Antibody variants against NADH dehydrogenase subunit E

The target is NADH dehydrogenase subunit E from Clostridia, possibly a single domain of it: MKVQICIGSSCHLRGSETIVKTFNRLLKEEKLEAQVELCGSFCMGACSKGVSVKIGENIYHVKPEDAEDFFREVIRKEAAR

The starting antibody Fv has a heavy chain (HC) and a light chain (LC), each numbered sequentially: VH: QVQLQESGPGLVKPSETLSLTCTVSGFSVSESDWHWVRQAPGKGLEWLGVIFDSELTNYNTPFTSRLTISVDTSKNQFSLKLSSVTAADTAVYYCAREDDDALSHWGQGTLVTVSS VL: EIVLTQSPDFQSVTPKEKVTITCRASQSVENYLHWYQQKPDQSPKLLIKHVTELVSGIPSRFSGSGSGTDFTLTINSLEAEDAATYYCQQQFGSVLTFGQGTKLEIK

Predicted structure:
Amino acid sequence: MKVQICIGSSCHLRGSETIVKTFNRLLKEEKLEAQVELCGSFCMGACSKGVSVKIGENIYHVKPEDAEDFFREVIRKEAAR
Amino acid sequence: QVQLQESGPGLVKPSETLSLTCTVSGFSVSESDWHWVRQAPGKGLEWLGVIFDSELTNYNTPFTSRLTISVDTSKNQFSLKLSSVTAADTAVYYCAREDDDALSHWGQGTLVTVSS
Amino acid sequence: EIVLTQSPDFQSVTPKEKVTITCRASQSVENYLHWYQQKPDQSPKLLIKHVTELVSGIPSRFSGSGSGTDFTLTINSLEAEDAATYYCQQQFGSVLTFGQGTKLEIK
């Protein structure tokens, strides 16, 4: 599955680097690297609510402090299907 | 002053891999987002893809299976590989630096011809 | 994919005239719309970023306007050196796209 993280110039200051690092670490720890591909993206709108993360047709706004919970509740569950 | 310079073979045979390098001076390749753009003779600009400072990539849809963009921080370079080329891949290839969401700095461009 | 459609494709213009080039997006790109100038046998050059922000070193006769899906590049008093092809470009979402270009020639 493809997980797109907004890391363009406008979104970079909202903590996308922390989110990318957290997702990469958890993918390795959970051994999901074959099931999940992280990709970059340009701004997807509404960046004031958090870093935009797109999975399929759904766009989420993720704060850096919520990155581990988001991975567990969304990414890991989608990867298990 | 930031400068970008494309380098690589100007002639590539059909079905082979096109390989280009962009040498960056005046700025660290690890601290920006870097793009490849091409322009077929007499045609418009076509975006190929980007490598972000996180080293994640994003490729234009037609190229997702053939395109690889990578960075070499020790040489301050980033590179393009495009596999299985045809005459349709004949173009001037540009490397470019993104600053503030726009392509602020461009290389001079290099013509790559796919011979048939 | 977001398609950018420029108008006109080509225009022959007299120096000192006002020139207007339009760019229409197939869906909203908010303010992630930029303008480039490309002279023959040269690399593209960034003119305007985020619809209206004139890049340092670009003459003040260039200006941009619009929002969402409809954008305009204006050259207020055309100079002979402005003969070039002009491109709009968006980067909203996953794919960066350019308009097809507008070629300006000086008469």

Nothing here is measured in a laboratory: every structure and effect is a computed prediction.

The first step makes two HC replacements, D to G at position 33 and F to M at position 52. Predicted binding goes down. HC F52, in CDR-H2, lies against target I7, G40, S41 and F42, while HC D33, in CDR-H1, only grazes target I7 and G8. The variant cannot be placed reliably on the target. Losing the ring is a plausible cause, but the two effects cannot be separated.

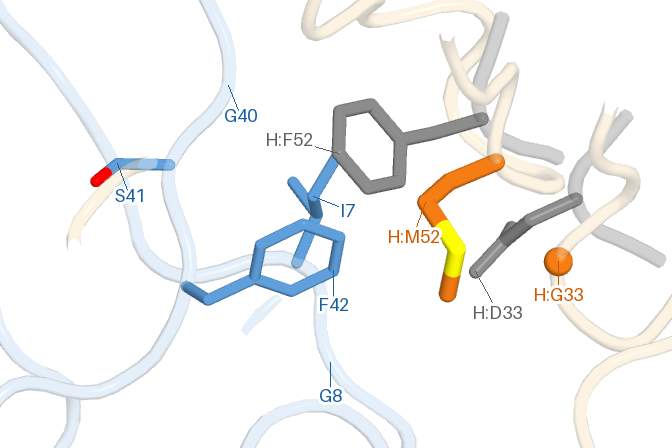
HC D to G at position 33 and F to M at position 52 are shown near target I7, G8 and F42, with old side chains gray, new ones orange and target residues blue. Here and below, any dashes link polar atoms that lie close in one sampled model; only those that persist from model to model count as bonds in the text.

The next step replaces F with Y at HC position 52. The result is far poorer predicted binding, with no dependable docked arrangement. Tyrosine adds only a hydroxyl, which suggests that the surface around target I7 and F42 has little room or no partner for a polar group.

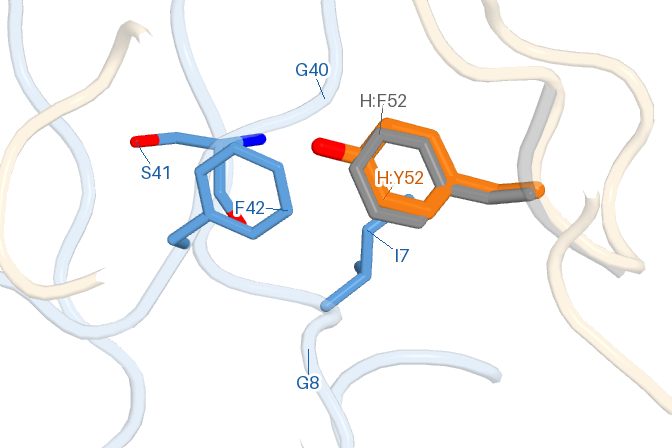
HC F to Y at position 52 is laid onto the earlier design's pose beside target I7, G40, S41 and F42.

Changing L to I at HC position 56 registers as a fall in predicted affinity. This CDR-H2 leucine touches target I7, the helix residue V20 and the strand from L38 to G40. With isoleucine, the binding geometry is uncertain. Both are similarly hydrophobic, so the position of the branch probably matters.

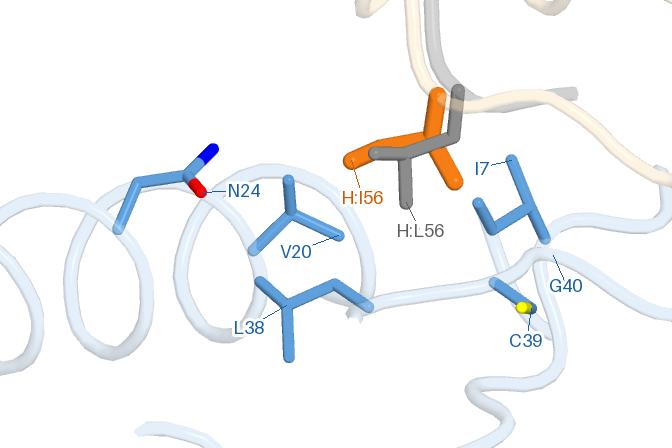
HC L to I at position 56 is shown with target I7, V20 and L38 to G40.

Once D to H is made at HC position 33, the binder is expected to grip more tightly than the starting design. Aspartate brushes target I7 and G8, and histidine brushes only I7, so the contacts do not explain the gain. Removing a negative charge beside a nonpolar patch may help. The replacement is carried forward.

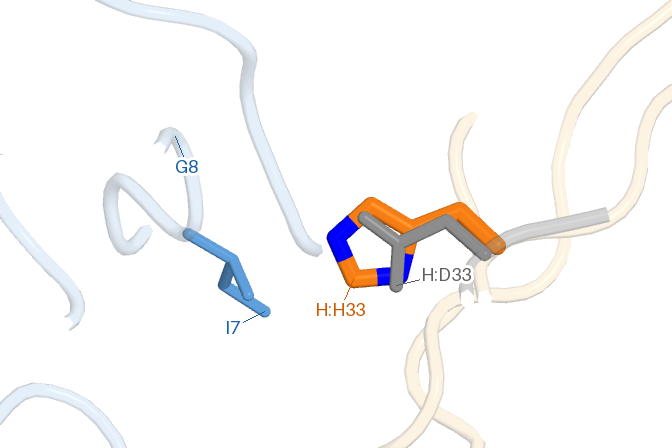
HC D to H at position 33 is shown beside target I7 and G8.

Carrying F to N at LC position 92, the modelled complex appears less stable than the best design so far. The CDR-L3 phenylalanine rests on target loop residues M44 and G45, whereas asparagine just reaches C43. A small polar amide seems a poor substitute for a broad ring against methionine, and phenylalanine stays.

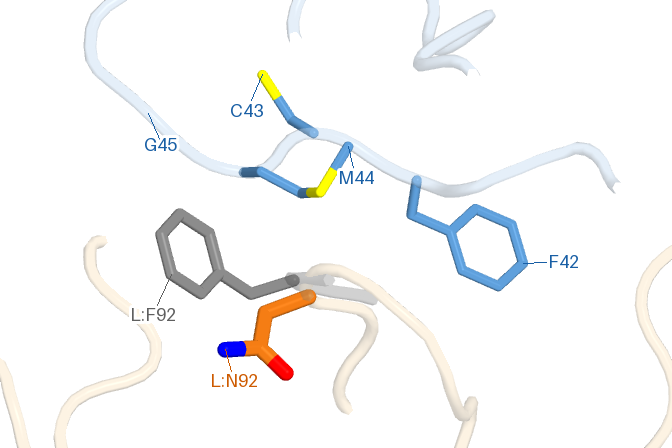
LC F to N at position 92 is shown along target F42 to G45.

The following step pairs S to V at HC position 54 with Y to V at LC position 32. Predicted binding goes up. In CDR-H2, serine skims target I7 and V20, while valine settles against both and against E17, as HC L56 gives up its contact with I7. In CDR-L1, tyrosine leans on target C43, but valine finds no lasting partner. Added nonpolar packing at HC position 54 is a reasonable explanation, though neither replacement is tested alone. Both are kept.

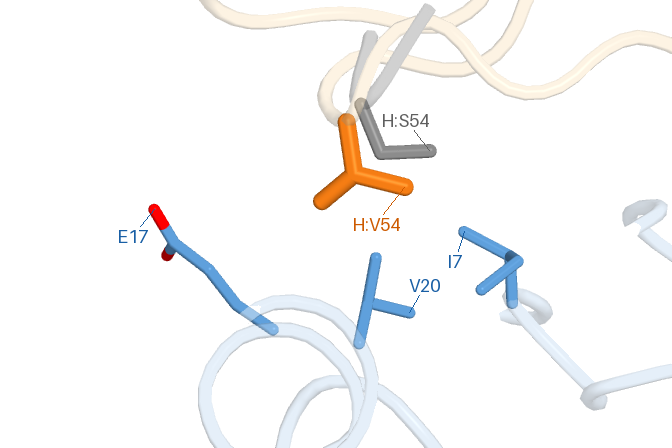
HC S to V at position 54 is shown with target I7, E17 and V20.

Two LC replacements, V to Y at position 32 and G to S at position 93, together register as lower predicted affinity. The restored tyrosine meets target C43 again, while LC F92 loses touch with that residue. Serine keeps glycine's backbone hydrogen bonds with target F42 and C43 but lacks the one to S41. Glycine may let CDR-L3 fit more closely, although the tyrosine could share responsibility. Neither is retained.

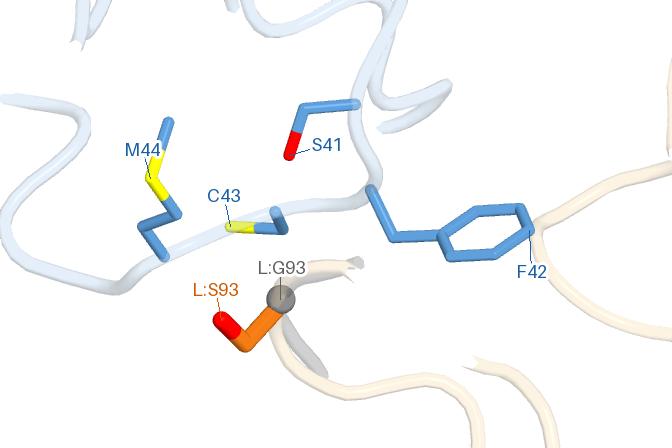
LC G to S at position 93 is shown beside target S41 to M44.

With H to R at HC position 35 and T to L at HC position 57, computed affinity is marked sharply down. The CDR-H1 histidine sits against target F42, and the CDR-H2 threonine forms a backbone-to-backbone hydrogen bond with target G40. No trustworthy structure of the complex emerges. A long, charged arginine may crowd F42, or leucine may disturb the backbone pairing. Both are dropped.

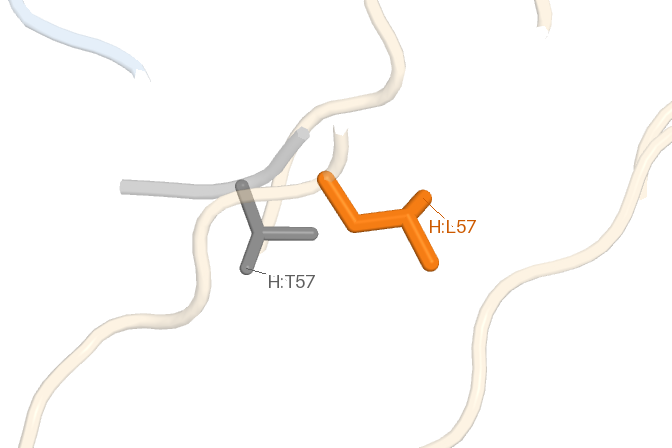
HC T to L at position 57 is shown with no target residue near enough to draw.

Once Q to D is made at LC position 91, the binder is expected to hold far more loosely than the best design so far. Either CDR-L3 side chain touches target F42, but contacts shift elsewhere. HC H33 trades a hydrogen bond to the backbone of target I7, present in the best design so far, for packing against that residue. HC V54 loses target I7, and LC G93 loses its bond to target S41. A charge beside the phenyl ring may unsettle the wider fit, and glutamine stays.

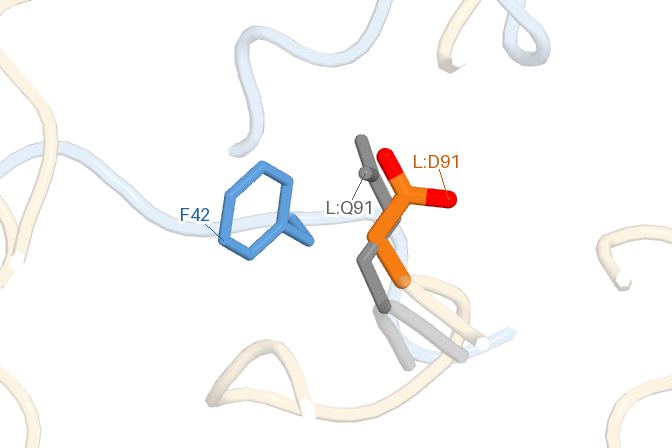
LC Q to D at position 91 is shown beside target F42.

Carrying V to K at HC position 54 and Q to I at LC position 91, the modelled complex appears much less stable, and its geometry is unresolved. Lysine brings a charge where valine meets target I7, E17 and V20, and isoleucine puts a branched group where glutamine meets target F42. Either could be responsible, and the nearby acidic E17 does not rescue the pair. Both are set aside.

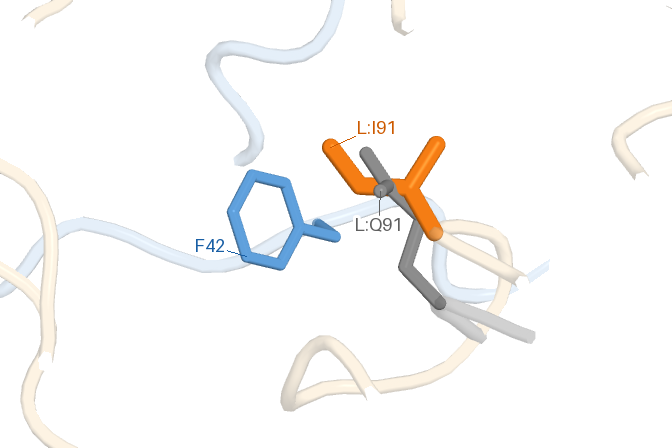
LC Q to I at position 91 is shown beside target F42.

With E to G at HC position 55, predicted binding rises. Neither residue makes a persistent target contact, so the effect is probably indirect. The neighboring HC L56 now reaches target I5, while HC H33 loses its hydrogen bond to target I7. Glycine may let CDR-H2 turn more easily, or removing the charge may ease repulsion from target E17. This replacement joins the best design so far.

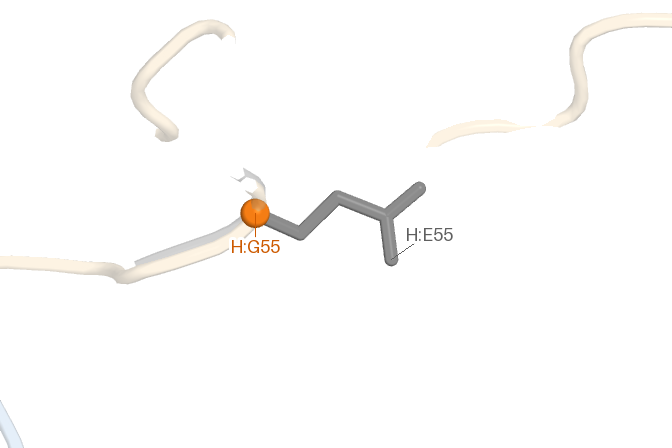
HC E to G at position 55 is shown with no target residue within drawing range.

The next step tries F to Y at HC position 52 on this newer background. The result is poorer predicted binding. Tyrosine covers the same target residues as phenylalanine, I7, G40, S41 and F42, so the contacts do not account for the loss. A cost of burying the hydroxyl would fit both tests, and phenylalanine remains.

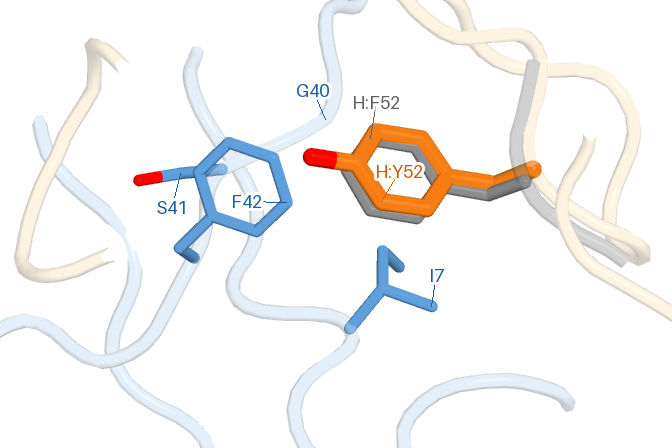
HC F to Y at position 52 is shown with target I7, G40, S41 and F42.

Changing Q to N at LC position 91 registers as a drop in predicted affinity. Asparagine still touches target F42, and HC V54 even gains contact with target V20, so no lost contact explains it. Glutamine's extra length may position its amide better, and it is retained.

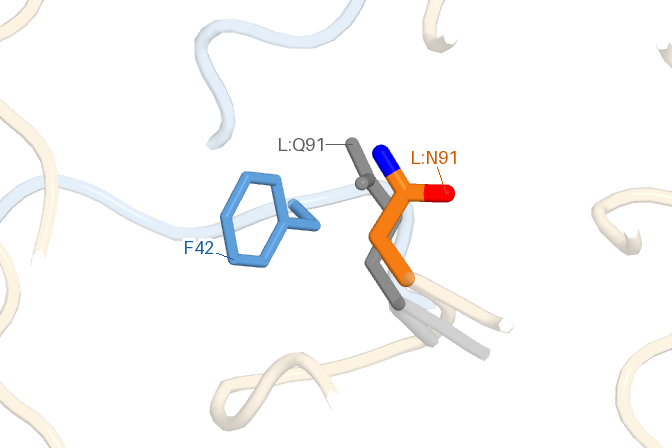
LC Q to N at position 91 is shown beside target F42.

Once H to Y at position 33 and L to Y at position 56 are made in the HC, the expected grip is far looser. Histidine only grazes target I7, but leucine nestles among target I5, V20, L38, C39 and G40. The variant has no reliable placement. Tyrosine may be too large for the leucine's site, though position 33 could contribute. Neither is kept.

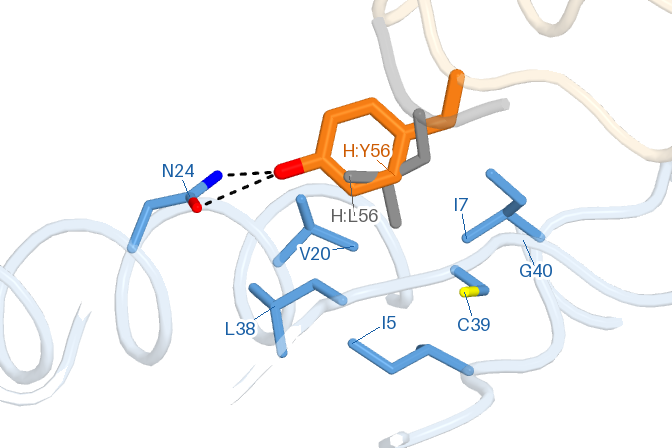
HC L to Y at position 56 is shown with target I5, V20 and L38 to G40.

Carrying F to I at HC position 52, the modelled complex appears far less stable than the best design so far. How it would dock is unclear. Hydrophobicity alone seems insufficient across target I7 and G40 to F42, where a flat ring can lie close to the backbone. Phenylalanine again stays.

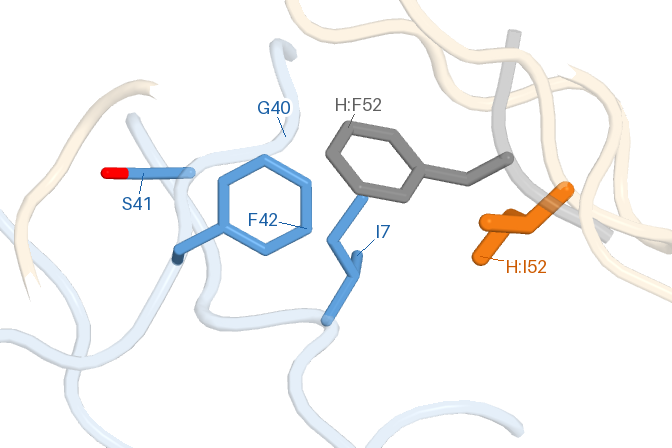
HC F to I at position 52 is shown with target I7 and G40 to F42.

With L to A at HC position 56, predicted binding falls steeply. Leucine spans target I5, V20 and L38 to G40, whereas alanine makes only glancing contact with I7 and G40. A methyl group probably leaves this patch between helix and strands unfilled, and leucine is kept.

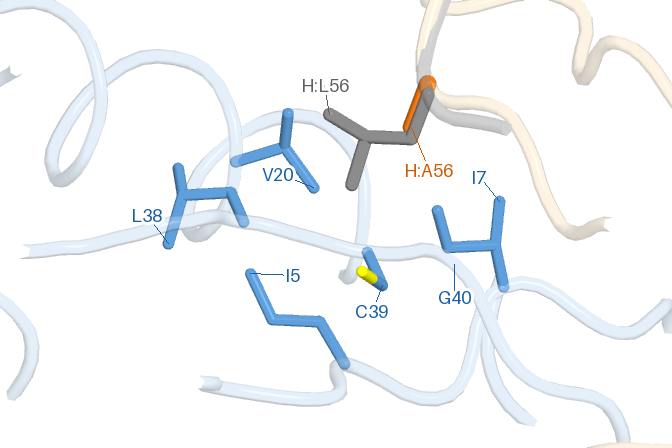
HC L to A at position 56 is shown with target I5, I7, V20 and L38 to G40.

For V to I at HC position 50, the result is essentially unchanged predicted binding. Both side chains press against target F42 from CDR-H2, suggesting that there is room for an extra carbon but no reward for it. Valine stays.

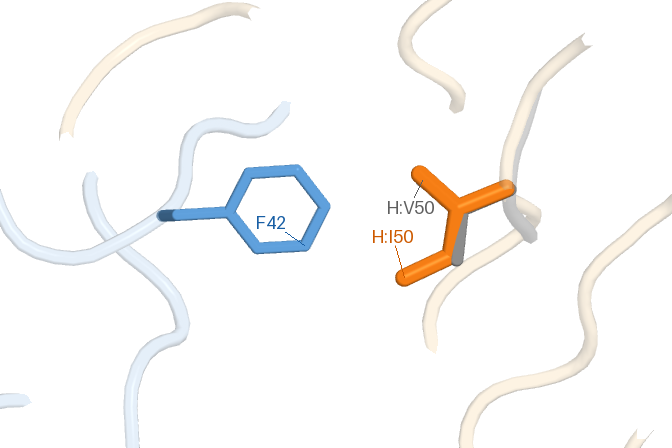
HC V to I at position 50 is shown beside target F42.

The best design overall carries D to H at position 33, S to V at position 54 and E to G at position 55 in the HC, with Y to V at LC position 32. Its interface is modelled with confidence, and it is predicted to bind far better than the start.

Its sequence is: VH: QVQLQESGPGLVKPSETLSLTCTVSGFSVSESHWHWVRQAPGKGLEWLGVIFDVGLTNYNTPFTSRLTISVDTSKNQFSLKLSSVTAADTAVYYCAREDDDALSHWGQGTLVTVSS VL: EIVLTQSPDFQSVTPKEKVTITCRASQSVENVLHWYQQKPDQSPKLLIKHVTELVSGIPSRFSGSGSGTDFTLTINSLEAEDAATYYCQQQFGSVLTFGQGTKLEIK

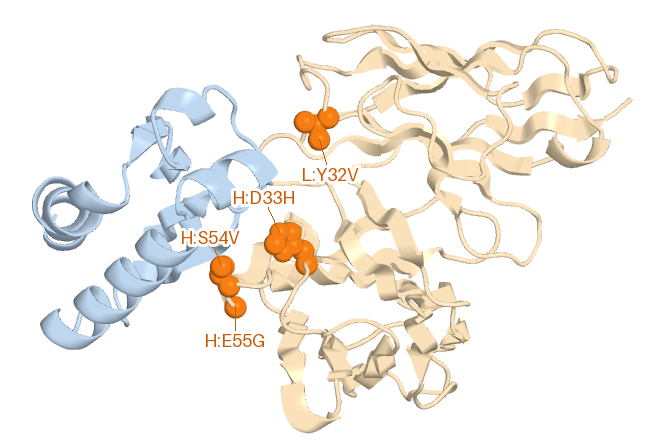
The whole final complex is shown with the target pale blue, the binder pale orange and the side chains that differ from the start as orange spheres.

The predictions favor a binder that surrounds target F42, here with HC H35, W47, V50 and F52 and LC Q91 and L96. Among the residues tried, they prefer phenylalanine at HC position 52 and glutamine at LC position 91, while HC position 50 accepts valine or isoleucine. They also favor leucine at HC position 56 against target I5, V20 and L38, and a ring at LC position 92 over target C43 to G45. Hydrogen bonds complete the modelled interface, linking HC T57 to target G40, LC G93 to target S41 through C43, and HC D101 to target S9.

At the margins, the predictions favor histidine at HC position 33 and glycine at HC position 55 over acidic residues. Support for valine at HC position 54 and glycine at LC position 93 comes only from paired replacements. The choices to avoid, by these predictions, are a hydroxyl or a missing ring at HC position 52, a shorter or acidic residue at LC position 91, a small polar residue at LC position 92, and a smaller or differently branched side chain at HC position 56.